# Editing a nanobody against the CRISPR-associated protein Cse2/CasB

Target, type I-E Cse2/CasB from Pseudomonadota: MAHSRSTLHRRCVMPDAEEDLRYPADLAPSLAAALHSEGFPNGDRAALKRMGISGRTPLAYWRFLLRRVPERWQGDRYRLGWRTLICALALQHQSPQDGHRPLGRALAELGFSEARLEGLLAAEARVLATLMLRAARRIAAQRVRCDWRDFAQLLFAFNDDSRERINERIARDFYHISTIKPTAA

Starting binder, a 121-residue nanobody: DVQLVESGGGLVQAGGSLRLSCAASGFILRYFSNYWGRQAPGKGREWVSGIKFFGNTTAYASSVKGRFTISRDNAKNTLYLQMNNLKPEDTALYYCARESFSYWDPLSLYWGQGTQVTVSS

Backbone model:
């Protein structure tokens, strides 16, 4: 019996990478990459797509969360945010992360009305999570790539100052107010 | 189309140094934990060093601590192992690896093909 490979894996215990991760949203690109990596179990991905934000949590969620999210962000205040984000990312097609394409621009491309945007930016807690999953399903259907850090920042903006900052950024990007806007032919 | 391609191995005298490289394609290195392992003739594969996703948190096997340094160049998507004060017992086929998410072994790794390091006395 060749157990040497399994033993090798067990010895690769490393401490948390706290110094390099300041905010929960910083994880979004790596979660996207992991969920769509070659070798990620298809059954797990399917369960994450179906789980939504309510009901029984599938084992696939705990396998993924406990491996990828630092312990300091596993507490109750983050729980809805992680469930929403992980479900939303699992819904996407391959390579969903584009750090050069802000969420606000993606929402404009998806044809969000101003009323729909206003509702999203005013929403809290489970209403926000519901509207965010709805947006994520639209993003997936249109195969739009975007910066999922913006998506995560909205879910984890627990105080008014943080919420106002991400709301302003999303609005600016939605209306295409940018100093880096490319010249169109 | 995930690939890990090691290079930089060779023959070196005891006390010498080598730097191994691992060029990754098909994924972004810093989004995953990455590792170096080695396999000497007639022995099982053993862990040498690791670097945590999104950071510079590193760990080493006791046999190489202080002599080997793992690092990552995110711009080049390349993992390195600097090996100093090499000893004959460091002779092995060296592999880089990325973490995987296998059901039956959730700590299993996604291995490259390896590069040979031979340390002569």
């Amino acid at each position: 019996m060749a157990h040497s490979r399994s033993t090798l894996h067990r010895r690769c215990v490393m401490p948390d990478a706290e110094e390099d991760l300041r905010y929960p949203a910083d994880l979004a690109p790596s979660l996207a990459a992991a969920l769509h990596s070659e070798g990620f179990p298809n059954g797990d991905r399917a369960a994450l797509k179906r789980m939504g934000i309510s009901g029984r949590t599938p084992l696939a969620y705990w396998r993924f969360l406990l491996r990828r999210v630092p312990e300091r962000w596993q507490g109750d205040r983050y729980r809805l945010g992680w469930r929403t984000l992980i479900c939303a990312l699992a819904l996407q097609h391959q390579s969903p992360q584009d750090g050069h394409r802000p969420l606000g621009r993606a929402l404009a491309e998806l044809g969000f009305s101003e009323a729909r945007l206003e509702g999203l930016l005013a929403a809290e807690a489970r209403v926000l999570a519901t509207l965010m999953l709805r947006a994520a399903r639209r993003i997936a259907a249109q195969r739009v790539r975007c910066d999922w850090r913006d998506f995560a920042q909205l879910l984890f903006a627990f105080n008014d100052d943080s919420r106002e900052r991400i709301n302003e950024r999303i609005a600016r990007d939605f209306y295409h107010i940018s100093t880096i806007k490319p010249t169109a032919a | 189309d995930v690939q890990l391609v090691e290079s930089g191995g060779g023959l070196v005298q005891a006390g010498g140094s080598l730097r191994l490289s691992c060029a990754a394609s098909g994924f972004i290195l810093r989004y995953f934990s990455n590792y170096w392992g080695r396999q000497a003739p007639g022995k099982g594969r053993e862990w040498v060093s690791g670097i945590k996703f999104f950071g510079n948190t590193t760990a080493y096997a006791s046999s190489v601590k202080g002599r080997f340094t793992i690092s990552r160049d995110n711009a080049k998507n390349t993992l390195y192992l600097q090996m100093n004060n090499l000893k004959p017992e460091d002779t092995a086929l060296y592999y880089c690896a990325r973490e995987s998410f296998s059901y039956w072994d959730p700590l299993s790794l996604y291995w490259g093909q390896g590069t040979q390091v031979t340390v002569s006395s």

Residues are numbered sequentially along each chain, not by an antibody scheme. All structures and outcomes here were predicted computationally, and none was checked by experiment.

The site combined target helices and loops. A helical stretch from Pro29 to Ala34 offered small side chains, Phe40 and Pro41 added nonpolar surface, and Arg67 and Arg68 supplied positive charge. The nanobody met this region with its binding loops, CDR1 to CDR3, while its framework lay against the target's N-terminal segment around Leu8 and Cys12. Each trial edited the best design so far, called the incumbent.

## Trial 1: leucine in place of Phe54

With leucine in place of Phe54 in CDR2, the complex was predicted to form more readily. Both side chains rested against target Leu21, Leu27 and Ser30, so this patch did not require a ring. The pose shifted: binder Thr57 gained a hydrogen bond to the backbone of target Glu18, while binder Tyr110 and Trp111 reached target His3 and Ser6, respectively. The smaller leucine may have let the nanobody settle better. This variant became the incumbent.

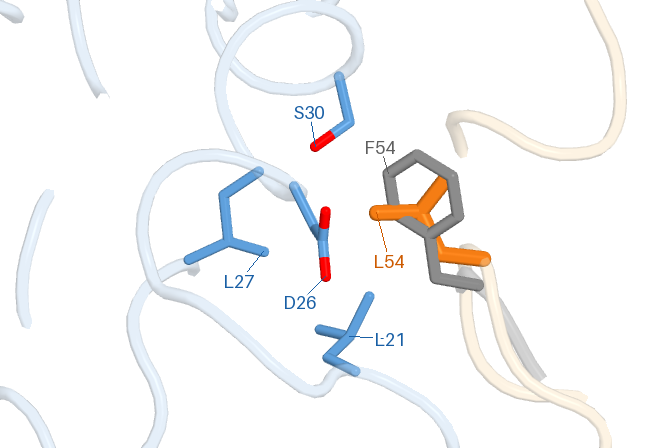
Leucine (orange) in place of binder Phe54 (gray), with target Leu21, Asp26, Leu27 and Ser30 in blue. The close-ups each come from a single predicted structure, whose polar contacts are dashed; the description keeps to bonds found in a majority of the models.

## Trial 2: tryptophan in place of Phe53, asparagine in place of Leu109

As a result of tryptophan at CDR2 position 53 and asparagine at CDR3 position 109, predicted affinity decreased. The larger ring kept its contact with target Arg68 and spread onto Leu27 and Ser30, both of which binder Leu54 lost. Asn109 gave up leucine's hold on target Leu8, the pose moved, and binder Thr57 lost its new hydrogen bond. Neither edit was kept.

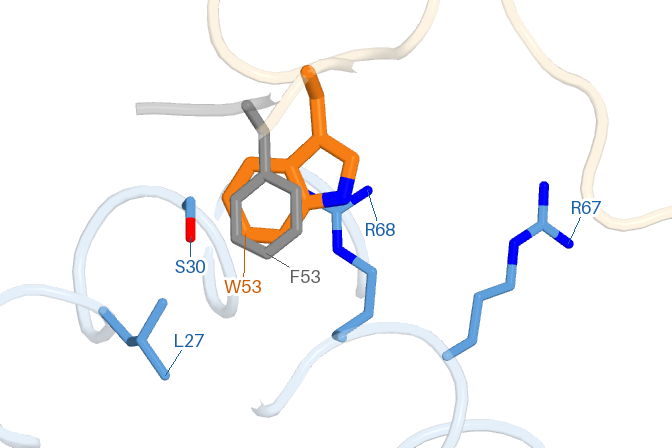
Tryptophan in place of binder Phe53, with target Leu27, Ser30, Arg67 and Arg68.

## Trial 3: tryptophan in place of Phe53

When the tryptophan alone was introduced into the incumbent, modelled binding declined. It again reached target Leu27 and Ser30, and binder Leu54 again lost the serine. The two neighbors probably competed for one surface, making extra bulk a liability. Phe53 stayed.

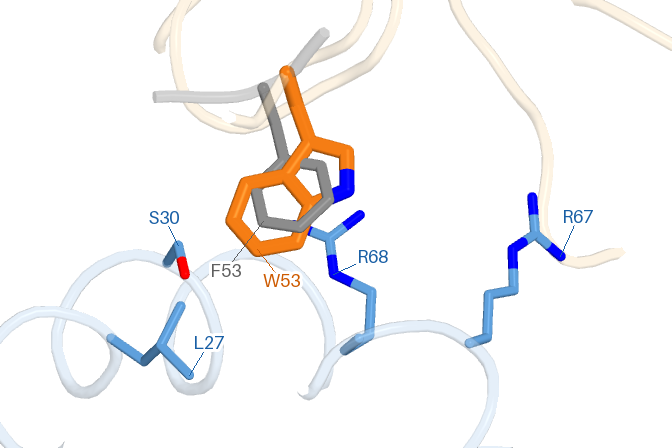
Tryptophan in place of binder Phe53, beside target Leu27, Ser30 and Arg68.

## Trial 4: isoleucine in place of Tyr110

Predicted binding with isoleucine in place of Tyr110 in CDR3 was about unchanged. The tyrosine had leaned on target His3 and Arg5 and hydrogen-bonded to the Glu38 backbone, whereas isoleucine found no lasting partner. Those contacts apparently added little net benefit. The incumbent stood.

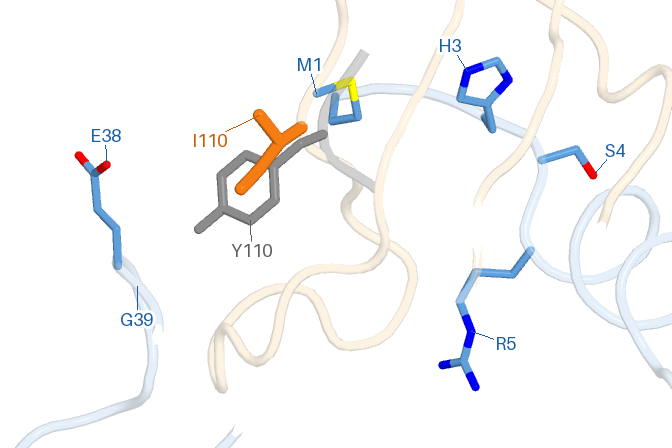
Isoleucine in place of binder Tyr110, with target His3, Arg5 and Glu38.

## Trial 5: alanine in place of Ser102

Within CDR3, alanine in place of Ser102 did not appreciably alter computed affinity. Serine had only grazed target Arg5, Gly39 and Pro41, and alanine made no consistent contact. A shift in pose traded contacts elsewhere, perhaps evenly: binder Trp104 gained target Pro41, for example, while binder Trp47 lost target Cys12. The edit was not adopted.

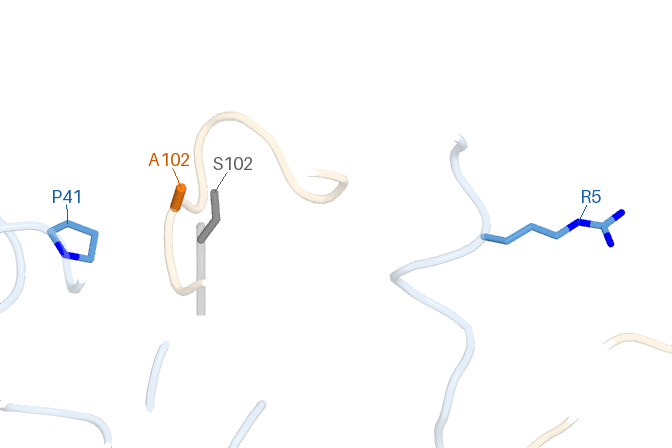
Alanine in place of binder Ser102, with target Arg5 and Pro41.

## Trial 6: leucine in place of Tyr103

With leucine in place of Tyr103 in CDR3, the complex was expected to form more readily. Tyrosine had covered target Pro41, Asp44 and Arg63, yet leucine held no stable contact. Instead, neighboring binder Trp104 settled against target Phe40 and Pro41 and hydrogen-bonded to Asp44. Removing the tyrosine plausibly freed this patch for tryptophan, whose indole offers both a broad nonpolar face and a hydrogen-bond donor. The edit was carried forward.

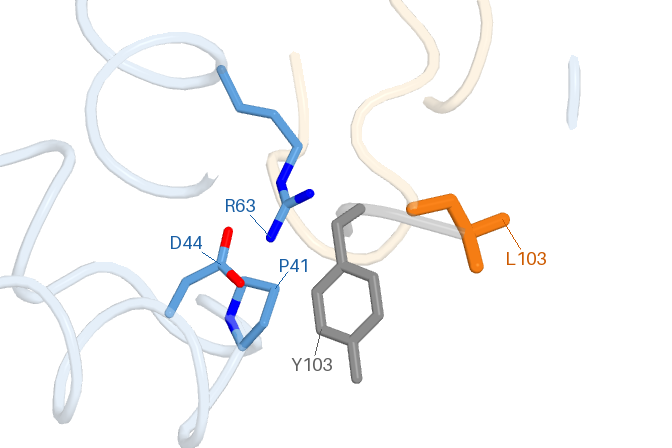
Leucine in place of binder Tyr103, with target Pro41, Asp44 and Arg63.

## Trial 7: threonine in place of Tyr31, histidine in place of Gly55

As a result of threonine at CDR1 position 31 and histidine at CDR2 position 55, predicted affinity fell sharply. Tyr31 had lain across target Pro29, Ser30 and Ala33, with its backbone hydrogen-bonded to Arg68. Gly55 had merely brushed target Asp20. The variant could not be placed reliably on the target, and this trial could not separate the two edits. Both were dropped.

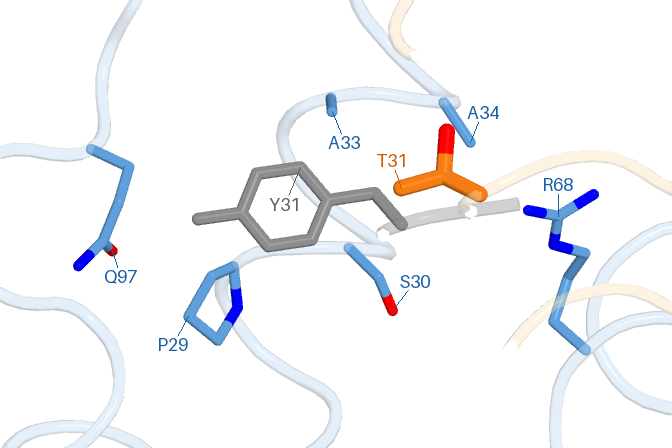
Threonine in place of binder Tyr31, with target Pro29, Ser30, Ala33 and Arg68.

## Trial 8: asparagine in place of Ile51, isoleucine in place of Tyr110

When asparagine at CDR2 position 51 and isoleucine at position 110 entered the incumbent, modelled binding held roughly steady. Either residue at 51 only skimmed target Met14. Isoleucine again shed the tyrosine's contacts with target His3, Arg5 and Glu38, supporting the idea that they were dispensable. Neither edit was retained.

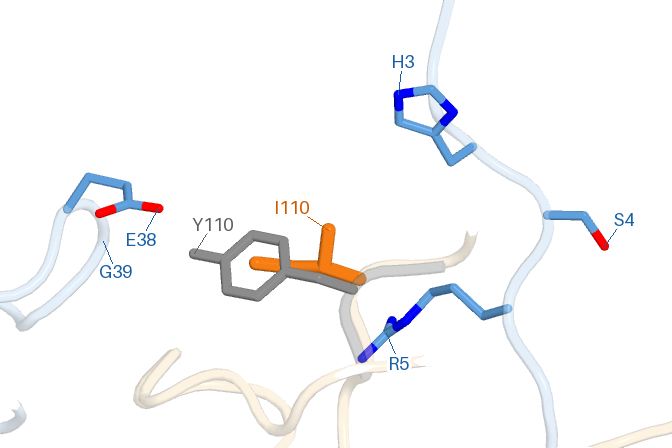
Isoleucine in place of binder Tyr110, near target His3, Ser4, Arg5 and Glu38.

## Trial 9: glutamate in place of Phe101

Predicted binding with glutamate in place of Phe101 in CDR3 was greatly reduced. The ring had nestled among target Ala34, Phe40, Arg67 and Arg68, and without it no dependable binding arrangement emerged. An acid might seem suited to two arginines, but binder Glu99 already formed salt bridges with both. Position 101 probably needed nonpolar bulk, so phenylalanine stayed.

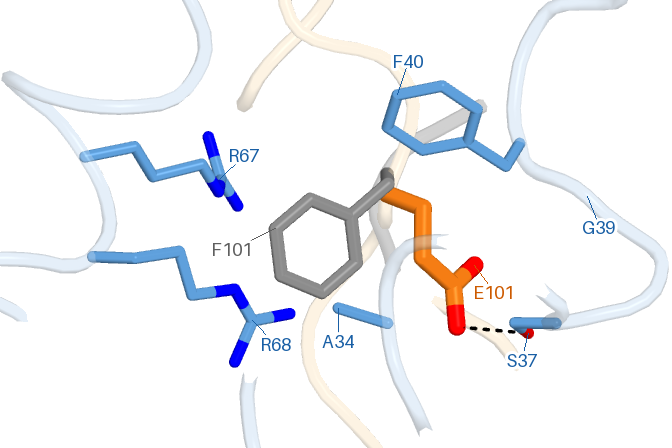
Glutamate in place of binder Phe101, with target Ala34, Phe40, Arg67 and Arg68.

## Trial 10: glycine in place of Asn56

Within CDR2, glycine in place of Asn56 left computed affinity about the same. A hydrogen bond from this residue's backbone to target Asp20 disappeared, as did those from binder Trp111 to target Ser4 and Ser6. Such bonds may be worth little when water can replace them. The incumbent remained.

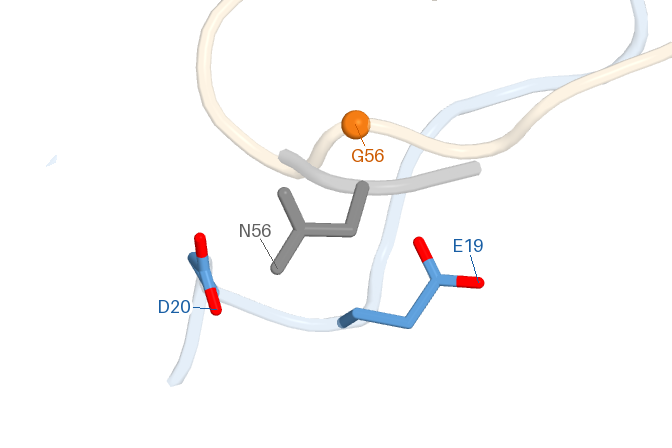
Glycine in place of binder Asn56, with target Glu19 and Asp20.

## Trial 11: tyrosine in place of Phe101

With tyrosine in place of Phe101, the complex was predicted to form less readily. Tyrosine kept phenylalanine's partners, added target Phe64 and hydrogen-bonded to target Arg68, so the contacts did not explain the decline. Stripping water from the hydroxyl may have cost more than the new bond repaid. The edit was rejected.

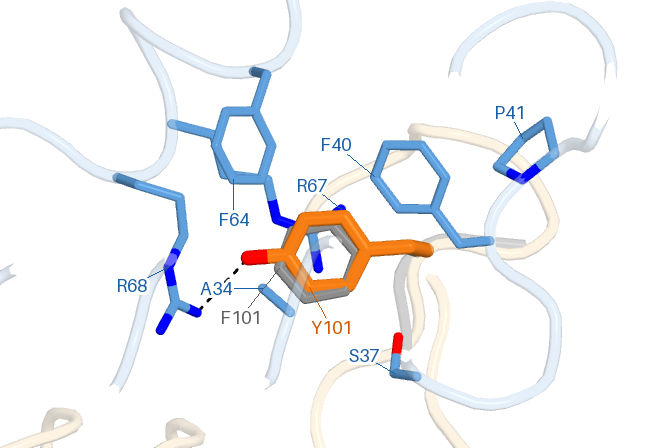
Tyrosine in place of binder Phe101, with target Phe40, Phe64, Arg67 and Arg68.

## Trial 12: tyrosine in place of Lys52, valine in place of Thr58

As a result of tyrosine at 52 and valine at 58, both in CDR2, expected affinity dropped steeply. Local changes were modest: tyrosine retained lysine's contacts with target Met14 and Ala17, and position 58 grazed target Pro15 instead of Met14. Over in CDR3, however, Trp104 lost target Phe40, Phe64 and its hydrogen bond to Asp44. That indirect disruption may explain the drop, though neither edit was tested alone. Both were discarded.

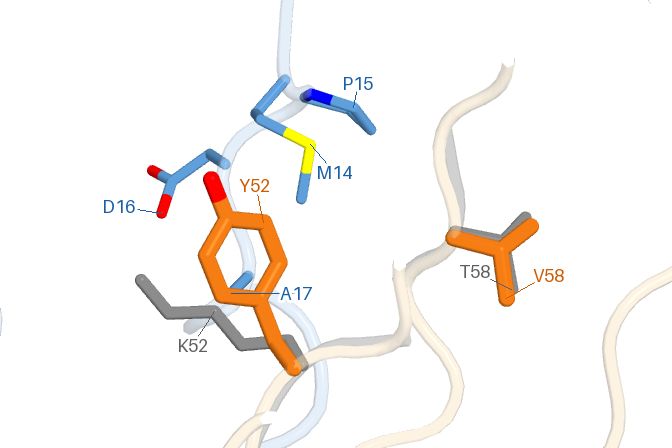
Tyrosine in place of binder Lys52 and valine in place of Thr58, with target Met14, Pro15 and Ala17.

## Trial 13: threonine in place of Tyr31

When threonine in place of Tyr31 was introduced alone, modelled binding declined severely. Again there was no trustworthy pose, so this edit could do the damage without histidine at 55. A short, branched side chain presumably could not cover target Pro29, Ser30 and Ala33 as the flat ring had. Tyr31 stayed.

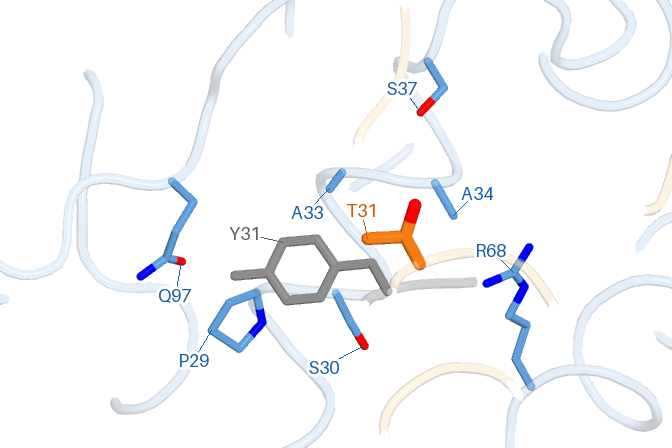
Threonine in place of binder Tyr31, beside target Pro29, Ser30, Ala33 and Ala34.

## Trial 14: alanine in place of Ser102, glycine in place of Leu103

Predicted binding with alanine at 102 and glycine at 103 was improved. Neither position had gripped the target before, and the new residues only brushed target Gly39 and Pro41, respectively. Elsewhere, binder Asp105 gained a salt bridge to target Arg5, and binder Asn56 a hydrogen bond to target Asp20, although binder Leu107 and Trp111 lost contacts. Smaller residues may have let CDR3 adjust around Trp104. Alanine had been neutral in an earlier incumbent, but glycine was never tried alone, so the credit went to the pair. Both were carried forward.

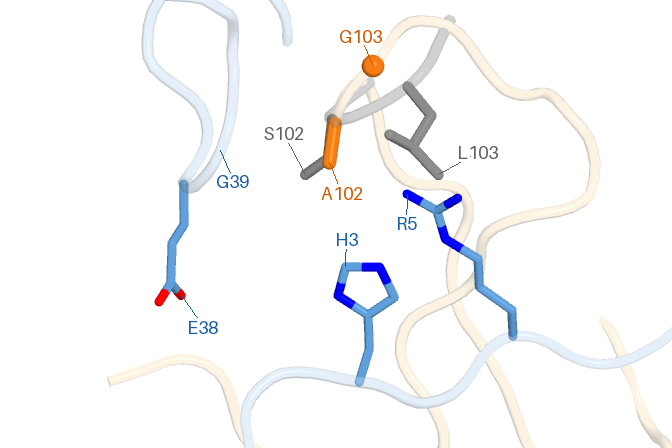
Alanine in place of binder Ser102 and glycine in place of Leu103, with target Arg5, Glu38 and Gly39.

## Trial 15: asparagine in place of Ser100, glutamine in place of Leu107

Within CDR3, asparagine at 100 and glutamine at 107 made little difference to computed affinity. Position 100 kept its hydrogen bond to target Arg67, which used the binder's backbone rather than its side chain. Position 107 exchanged target Leu8 for Arg11, and binder Asp105 lost its salt bridge, suggesting that the bridge was not essential. The incumbent stood.

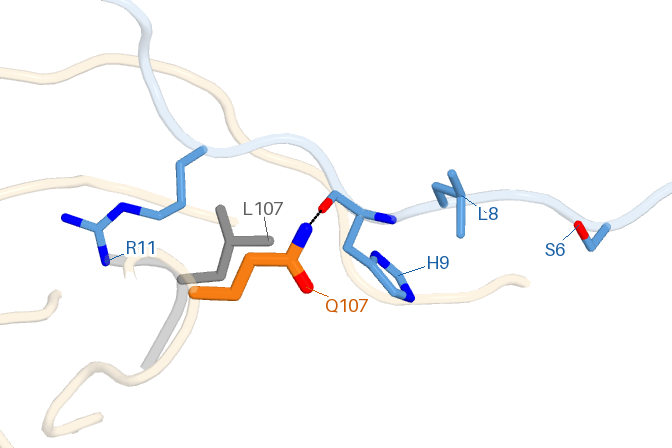
Glutamine in place of binder Leu107, with target Ser6, Leu8, His9 and Arg11.

## The final design and what the target wants

The best design overall came from trial 14: DVQLVESGGGLVQAGGSLRLSCAASGFILRYFSNYWGRQAPGKGREWVSGIKFLGNTTAYASSVKGRFTISRDNAKNTLYLQMNNLKPEDTALYYCARESFAGWDPLSLYWGQGTQVTVSS

It carried leucine in place of Phe54, alanine in place of Ser102 and glycine in place of Tyr103. Its interface was modelled with confidence, and it was predicted to bind far better than the start.

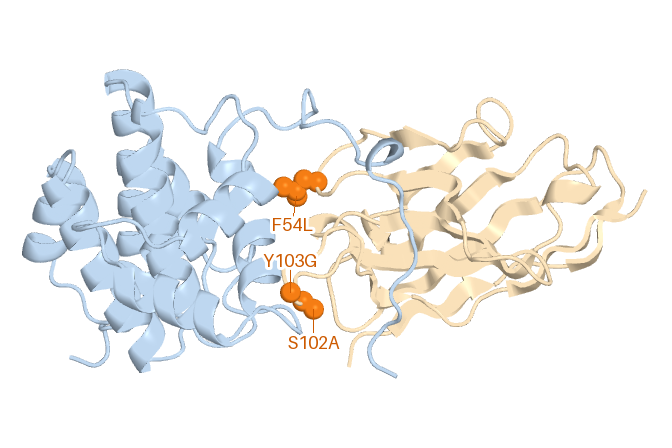
The final complex, with the target pale blue, the binder pale orange and side chains that differ from the start as orange spheres.

The predictions favored aromatic anchors on the binder: Tyr31 across the target helix at Pro29 to Ala33, and Phe101 among target Ala34, Phe40, Arg67 and Arg68. Binder Trp104 appeared to be another, against target Phe40, Pro41 and Asp44, while binder Glu99 paired with the two arginines, though neither position was edited.

Beside these anchors, the predictions favored restraint in the binder: leucine at 54, phenylalanine rather than tryptophan at 53, and small residues at 102 and 103. They tolerated the edits tried at 51, 56, 100, 107 and 110. They disfavored threonine at 31, a negative charge or even a hydroxyl at 101, and tyrosine at 52 combined with valine at 58. Making room for a well-suited neighbor generally seemed to help more than giving the edited residue extra contacts.